# Mutating a nanobody against a Halomonas hydrolase

An aspartate on a helix, with arginine, glutamate and lysine nearby, marks the site studied here on an alpha/beta family hydrolase from Halomonas. The binder is a nanobody. All structures and binding effects are computed estimates that only experiments could confirm.

Target sequence: MVEELSRWCDILTHPHGGTPWLGGKSMGGRVASLLAAREKAAGLVLCGYPFHPPRRPDRLRLAHWPDIDCPTLVVQGSRDPFGTREEVEAYSLGERACVHWLEDGDHDWKPRRRSGRTQAKLIEEGAAAIAAFMKAHRVPQ

Starting nanobody: DVQLQASGGGSVQAGGSLRLSCVASQNVSSFGAVGWYRQVPGSQRERVALIRRSDETYAGSVEGRFTISRDNAKNSIYLQMNNLKPEDSAVYYCRATSEEAYWGQGTQVTVSS

Modelled complex:
């Protein structure tokens, strides 16, 4: 559910009282990225980032990304109409950003039936990628 | 409709100093981030320095030599550049960001050996 993932990512903003991790789903992720561009963050996790409106690839939502100065993970369905793999791989997202592609996933990480994959499996893959990314970029305290 | 006016560039010898200024047409504190970029012909613009609400960051090649600052009363952003090297020669652009990015027109810095 899109709303539940957004709530989960919002909880990351204040996990331990230190410099927070920020994140969100879709437009909540855009808000989190705007915050990460103006505030210090330990990291940024974006689930289904809306790089552009569907069918309007000229309307990119990347103007603030050069101001983001933290490790950034995008977990994106490869067929996401807000930014497909082919489109996004041509973008310049910065040295601290990486994308984890959920094969055949759409904007809600739902694959097509013929792919042999399930949404539950893609969500599991995405959660594992997020956990690994956060572990790899933990600041020792 | 934000306008940024950059100035303060010029020619100096290696080891010298310059201070760049950027005057904004609106309150500088209203931006989420302000910074300076530089560009040599044939290359992409690179971030040199950035001020956000809680921190300042610098490119590794200029850390310890350059200092970014802002003066909200004068709606200005500054870059103090000390111990300049020939590789610092570039057009320097100020930038301010909210949901959109705004750029100054650039000011040339030339450092001779």
């Amino acid at each position: 559910m899109v709303e539940e993932l957004s709530r989960w990512c919002d909880i990351l903003t204040h996990p331990h009282g230190g410099t927070p991790w920020l994140g969100g789903k879709s437009m909540g992720g855009r808000v989190a990225s705007l915050l990460a561009a103006r505030e210090k963050a330990a990291g940024l996790v974006l689930c289904g980032y809306p790089f552009h409106p569907p069918r309007r690839p000229d309307r990119l939502r990347l103007a603030h990304w050069p101001d983001i100065d933290c490790p950034t993970l995008v977990v994106q369905g490869s067929r996401d109409p807000f930014g497909t793999r082919e489109e996004v791989e041509a973008y310049s997202l910065g040295e601290r950003a990486c994308v984890h592609w959920l094969e055949d996933g759409d904007h809600d990480w739902k694959p097509r039936r013929r792919s042999g994959r399930t949404q539950a499996k893609l969500i599991e893959e995405g959660a594992a990628a997020i956990a690994a990314f956060m572990k790899a970029h933990r600041v020792p305290q | 409709d934000v306008q940024l006016q950059a100035s303060g560039g010029g020619s100096v010898q290696a080891g010298g100093s310059l201070r760049l200024s950027c005057v904004a047409s609106q309150n500088v504190s209203s931006f989420g981030a302000v910074g300076w970029y530089r560009q040599v012909p044939g290359s992409q613009r690179e971030r040199v320095a950035l001020i956000r609400r809680s921190d300042e960051t610098y490119a590794g090649s200029v850390e310890g030599r350059f200092t970014i600052s802002r003066d909200n009363a004068k709606n200005s952003i500054y870059l103090q550049m000390n111990n300049l090297k020939p590789e610092d020669s570039a057009v320097y652009y100020c930038r301010a960001t909210s949901e959109e990015a705004y750029w100054g027109q650039g000011t040339q810095v030339t450092v001779s050996s």

Numbering is sequential along each chain, with no antibody scheme. Mutations always belong to the nanobody, and each trial is compared with the incumbent, the best design so far.

## Trial 1: S54D

What does an aspartate do at this CDR2 position?

Result: Predicted affinity holds steady, so the incumbent stays. Ser54's hydrogen bond to the backbone of target Lys40 disappears, and the new acid sits near target Glu39. Binder Arg52 also loses contact with target Ala37, at no evident cost.

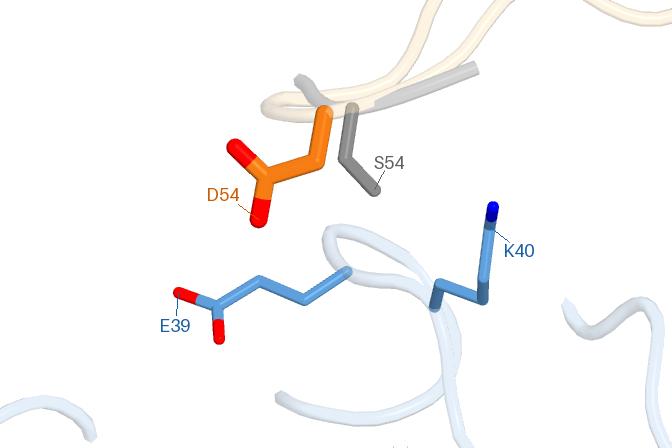
S54D beside target Glu39 and Lys40, with the old side chain gray, the new one orange and target residues blue. In every panel, a dashed line is a polar contact in that particular model; some don't hold up in repeat predictions, and the text doesn't count them.

## Trial 2: S54Q

How does glutamine compare with that serine?

Result: The predicted effect is neutral, and the incumbent remains. Gln54 finds no lasting partner, and binder Asp55 loses touch with target Lys40. The serine's hydrogen bond seems dispensable.

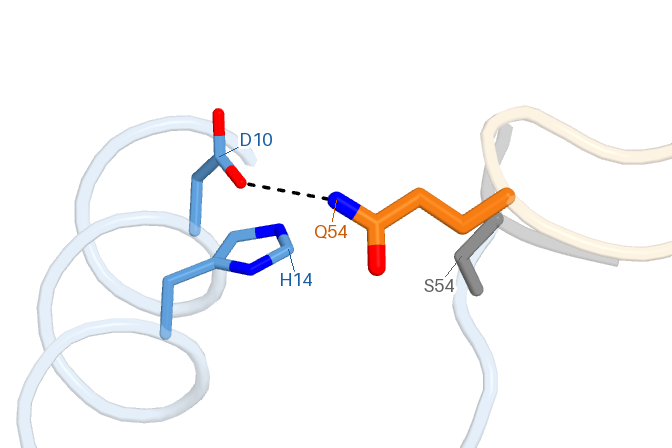
S54Q with target Asp10 and His14, the old binder laid onto the new pose.

## Trial 3: S54A/S98Y/A101T

What if alanine at 54 accompanies two larger CDR3 residues?

Result: Predicted affinity falls sharply, with no reliable binding arrangement. Ser98 and Ala101 only graze target Leu34 and Ala63, respectively. Since position 54 tolerates other changes, CDR3 crowding is plausible but unproven.

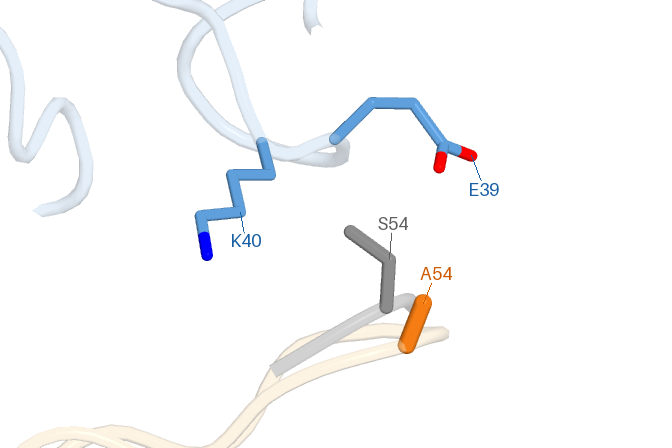
S54A with target Glu39 and Lys40.

## Trial 4: G32A/R53G/R95Q

What follows from adding a methyl group in CDR1 and replacing arginines in CDR2 and CDR3?

Result: The predicted effect is strongly negative, and the nanobody's placement becomes uncertain. In the incumbent, Arg95 forms a salt bridge with target Asp67, hydrogen-bonds to Ala63's backbone and rests against Pro66. Arg53 pairs with target Glu39. Losing either could matter, as could enlarging Gly32.

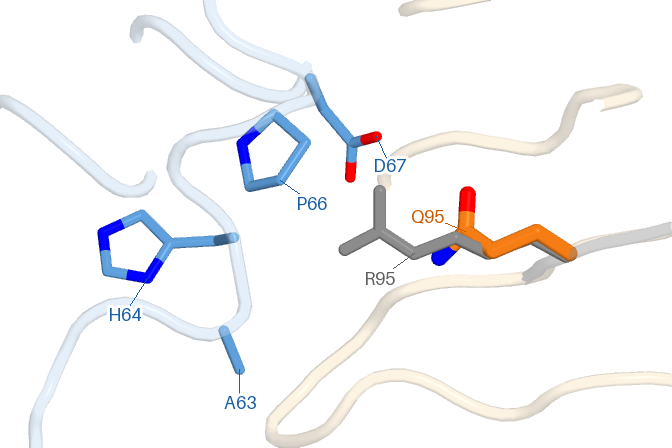
R95Q with target Ala63, His64, Pro66 and Asp67, the variant laid onto the earlier design's pose.

## Trial 5: G32N/T97S

How do asparagine in CDR1 and serine in CDR3 fare together?

Result: Predicted affinity rises, making this the incumbent. Gly32 only brushes target Ala37 and Arg38, whereas Asn32 lies against Arg38. Ser97 gives up threonine's contact with target His64 but keeps the hydrogen bond to Asp67. Neither mutation can be credited alone.

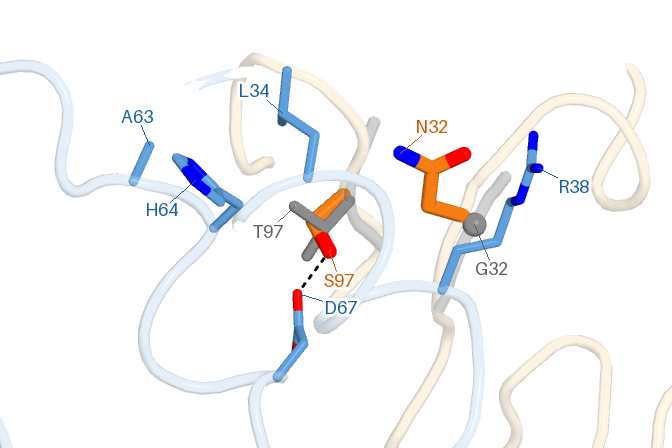
G32N/T97S with target Leu34, Arg38, His64 and Asp67.

## Trial 6: N32R/R53G/D55E

What about arginine in CDR1, with glycine and glutamate in CDR2?

Result: Predicted affinity falls steeply, and no dependable complex emerges. Arg32 may repel target Arg38, while glycine may loosen the backbone hydrogen bond between binder position 53 and that same residue. The incumbent's Asp55 only skims target Lys40.

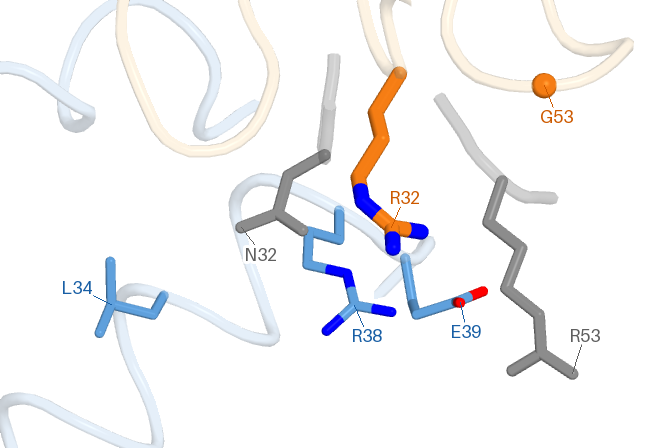
N32R/R53G with target Leu34, Arg38 and Glu39.

## Trial 7: R52Y/S97L

What do tyrosine in CDR2 and leucine in CDR3 bring?

Result: The predicted effect is heavily negative, leaving the binding mode unresolved. Arg52 normally hydrogen-bonds to the backbones of target Ala36 and Asp67 and leans on Arg38. Tyrosine is unlikely to reproduce that network, and leucine cannot supply Ser97's hydrogen bond.

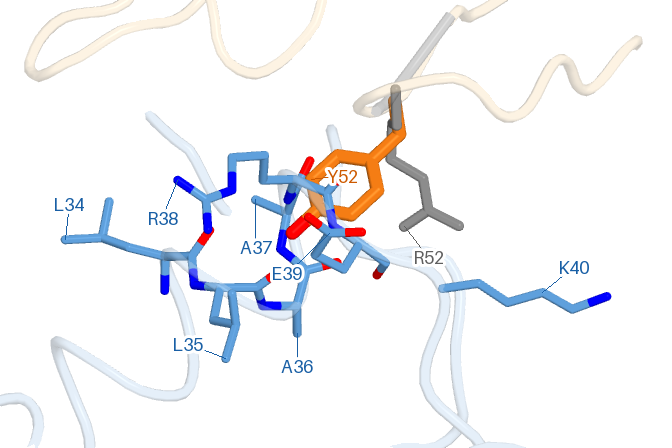
R52Y with target residues Leu34 through Lys40, the variant laid onto the earlier design's pose.

## Trial 8: R52G/T57H

How does CDR2 respond to glycine at 52 and histidine at 57?

Result: Predicted affinity falls a long way, without a trustworthy docking position. Thr57 has only a glancing contact with target Asp69, so losing Arg52's hydrogen bonds is the likelier cause.

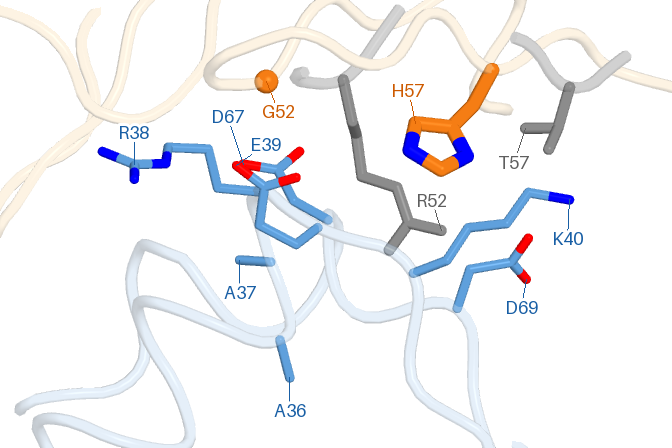
R52G/T57H with target Ala36, Arg38, Asp67 and Asp69.

## Trial 9: V34M/R53V/S54D

What happens with methionine in CDR1 plus valine and aspartate in CDR2?

Result: The predicted effect is positive, and all three mutations enter the incumbent. Val53 gives up the salt bridge to target Glu39 but keeps both the backbone hydrogen bond and the packing with Arg38, perhaps benefiting from less charge repulsion there. Asp54 now touches target Glu39, despite their like charges, and Lys40, whose backbone it hydrogen-bonds. Position 34 has no stable target contact before or after. S54D alone was neutral, and the credit cannot be divided.

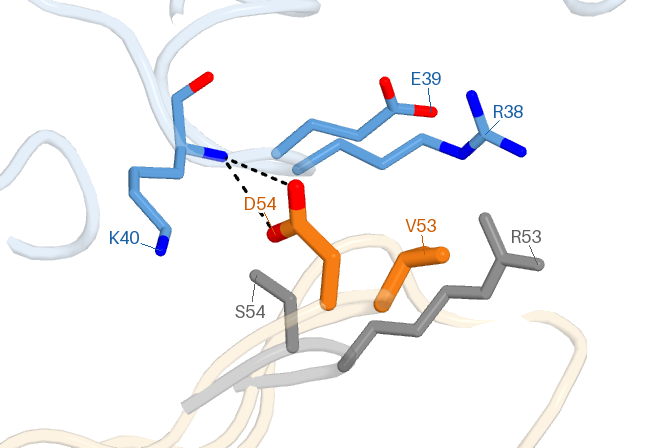
R53V/S54D with target Arg38, Glu39 and Lys40.

## Trial 10: A33P/R95Y/S97K

What follows from proline in CDR1 with tyrosine and lysine in CDR3?

Result: Predicted affinity falls drastically, and the model cannot settle on a complex. All three original residues contact target Asp67. Lysine offers a complementary charge, but probably cannot replace their close fit.

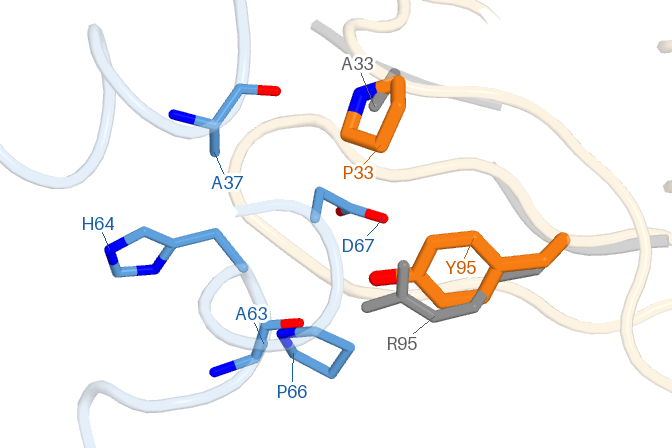
A33P/R95Y with target Ala37, His64, Pro66 and Asp67, the variant laid onto the earlier design's pose.

## Trial 11: V53D/R95I

How do aspartate in CDR2 and isoleucine in CDR3 perform?

Result: The predicted effect is severely negative, with no convincing orientation. Isoleucine cannot make Arg95's salt bridge to target Asp67. Asp53 might attract target Arg38 but could also repel Glu39.

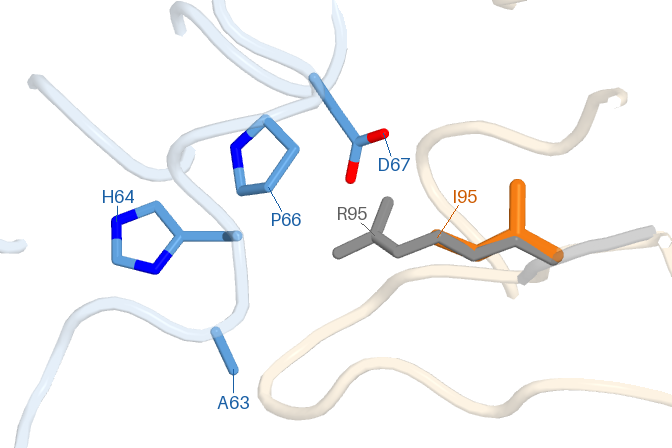
R95I with target Ala63, His64, Pro66 and Asp67, the variant laid onto the earlier design's pose.

## Trial 12: S97Y

What does tyrosine alone do at this CDR3 position?

Result: Predicted affinity falls sharply, and the interface can no longer be modelled reliably. Serine and threonine both hydrogen-bond to target Asp67. Tyrosine carries its hydroxyl on a bulky ring, suggesting a size limit that would also fit the leucine and lysine variants.

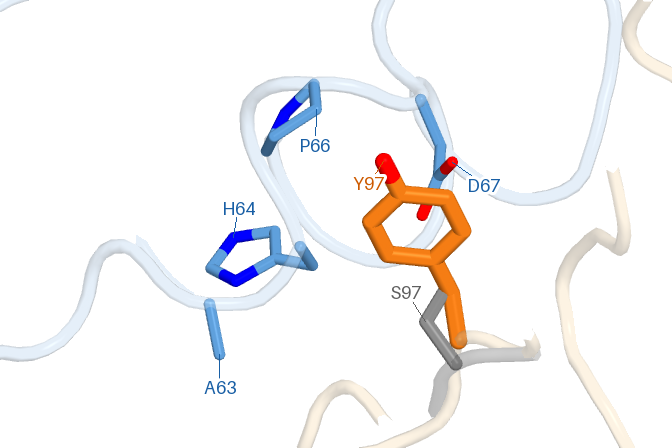
S97Y with target Ala63, His64, Pro66 and Asp67, the variant laid onto the earlier design's pose.

## Trial 13: L50M/R95K

What comes of two conservative swaps, in CDR2 and CDR3?

Result: The predicted effect is strongly negative. Met50 touches target Asp67 as leucine does. Lys95 keeps the salt bridge to Asp67 but loses the Ala63 hydrogen bond and Pro66 contact. Arginine's broad guanidinium group probably supplies more than charge, though methionine may share the blame.

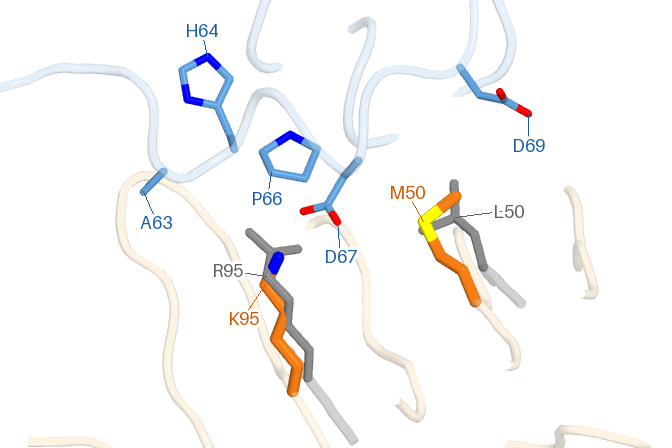
L50M/R95K with target Ala63, Pro66, Asp67 and Asp69.

## Trial 14: D55I

How does isoleucine compare with this CDR2 aspartate?

Result: Predicted affinity falls. Both residues touch target Lys40, but neighboring binder Asp54 loses its Lys40 hydrogen bond and Glu39 contact, while Arg52 gains a hydrogen bond to Glu39's backbone. The loop may shift, and isoleucine offers lysine no opposite charge.

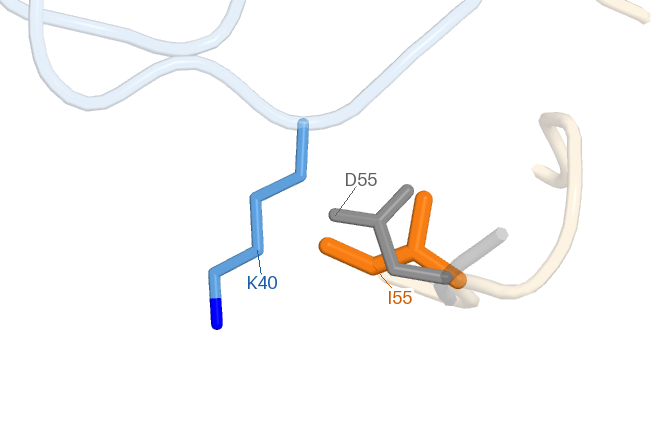
D55I with target Lys40.

## Trial 15: L50N

What does asparagine do in place of this CDR2 leucine?

Result: Predicted affinity rises, and the variant becomes the incumbent. Leucine merely rests against target Asp67, whereas Asn50 hydrogen-bonds to it. A polar partner probably suits the charged aspartate better than a hydrocarbon does.

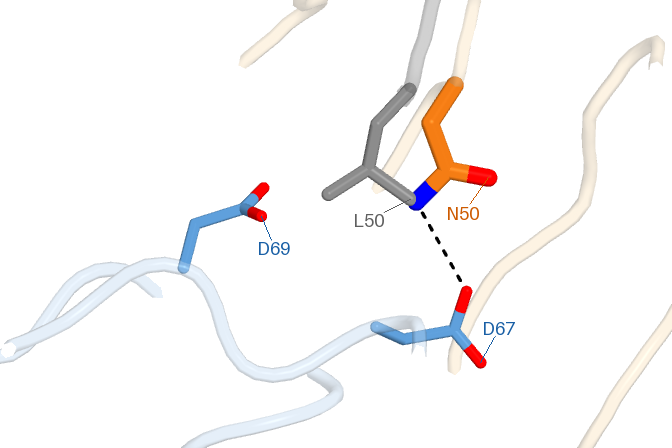
L50N with target Asp67 and Asp69.

## Trial 16: N50K/D55F

What if CDR2 takes both lysine and phenylalanine?

Result: The predicted effect is markedly negative. Lys50 trades asparagine's hydrogen bond for one to target Asp67's backbone, still touching that residue. It also forms a salt bridge with target Asp69, as does binder Arg52. Phe55 keeps the Lys40 contact, while binder Val53 loses touch with Glu39. These contacts do not explain so large a drop.

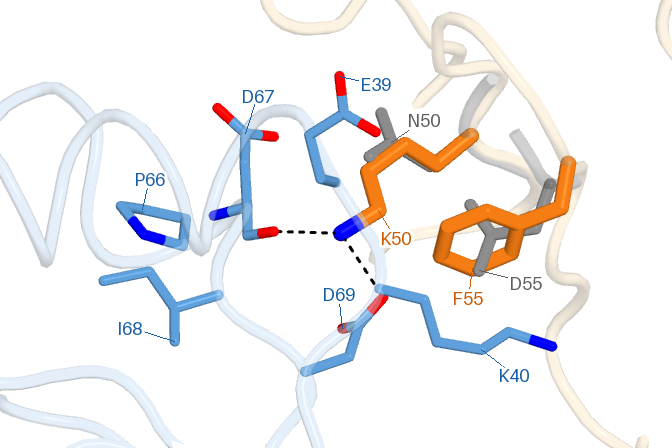
N50K/D55F with target Glu39, Lys40, Asp67 and Asp69.

## Trial 17: N32D/R52N/S98D

How do aspartates in CDR1 and CDR3 combine with asparagine in CDR2?

Result: Predicted affinity falls steeply, with no credible bound structure. Asp32 could complement target Arg38, and Ser98 only grazes target Leu34 and His64. Asparagine is probably too short for Arg52's backbone hydrogen bonds, though its effect is not isolated.

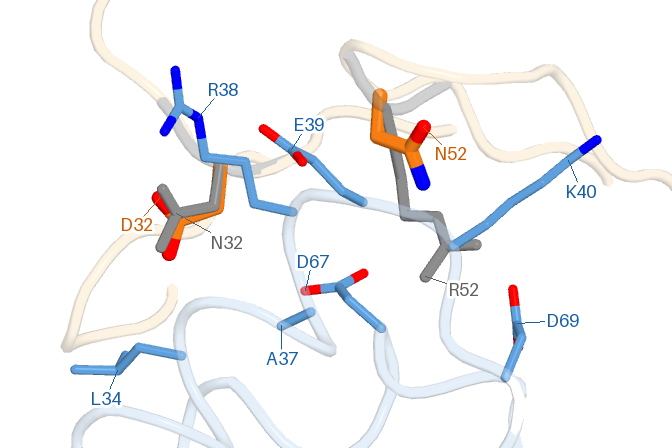
N32D/R52N with target Leu34, Arg38, Asp67 and Asp69, the variant laid onto the earlier design's pose.

## The overall design

The best design comes from trial 15 and carries G32N/V34M/L50N/R53V/S54D/T97S. Its predicted affinity is far above the starting nanobody's, and its interface is modelled with confidence.

Final nanobody: DVQLQASGGGSVQAGGSLRLSCVASQNVSSFNAMGWYRQVPGSQRERVANIRVDDETYAGSVEGRFTISRDNAKNSIYLQMNNLKPEDSAVYYCRASSEEAYWGQGTQVTVSS

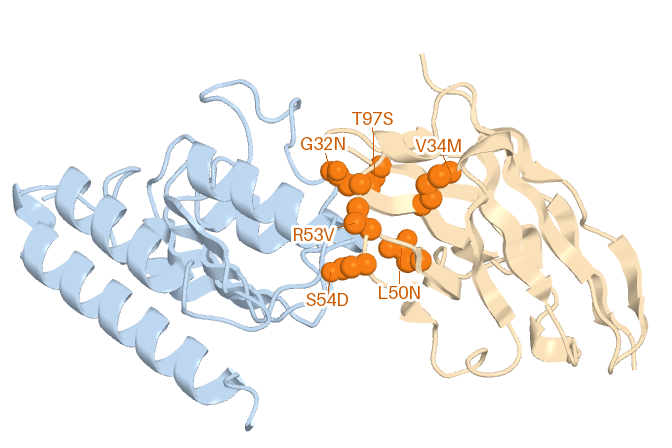
The final complex, with the target pale blue, the binder pale orange and side chains that differ from the start as orange spheres.

## What this target wants

The predictions favor surrounding target Asp67 with binder Ala33, a short hydrogen-bond donor at 50, a small hydroxyl side chain at 97, and arginines at 52 and 95. Every variant replacing either arginine fares far worse, although each carries other mutations too.

Along the target's Arg38 to Lys40 stretch, they favor binder Asn32, Val53 with its backbone hydrogen bond, and Asp55, while position 54 is more permissive. Two salt bridges, untested by mutation, complete the interface: binder framework Arg47 with target Asp69, and binder Glu99 with target Arg30.

The predictions argue against bulk at 97, hydrophobic residues at 55 and, less certainly, glycine at 53. Added salt bridges alone do not guarantee higher predicted affinity.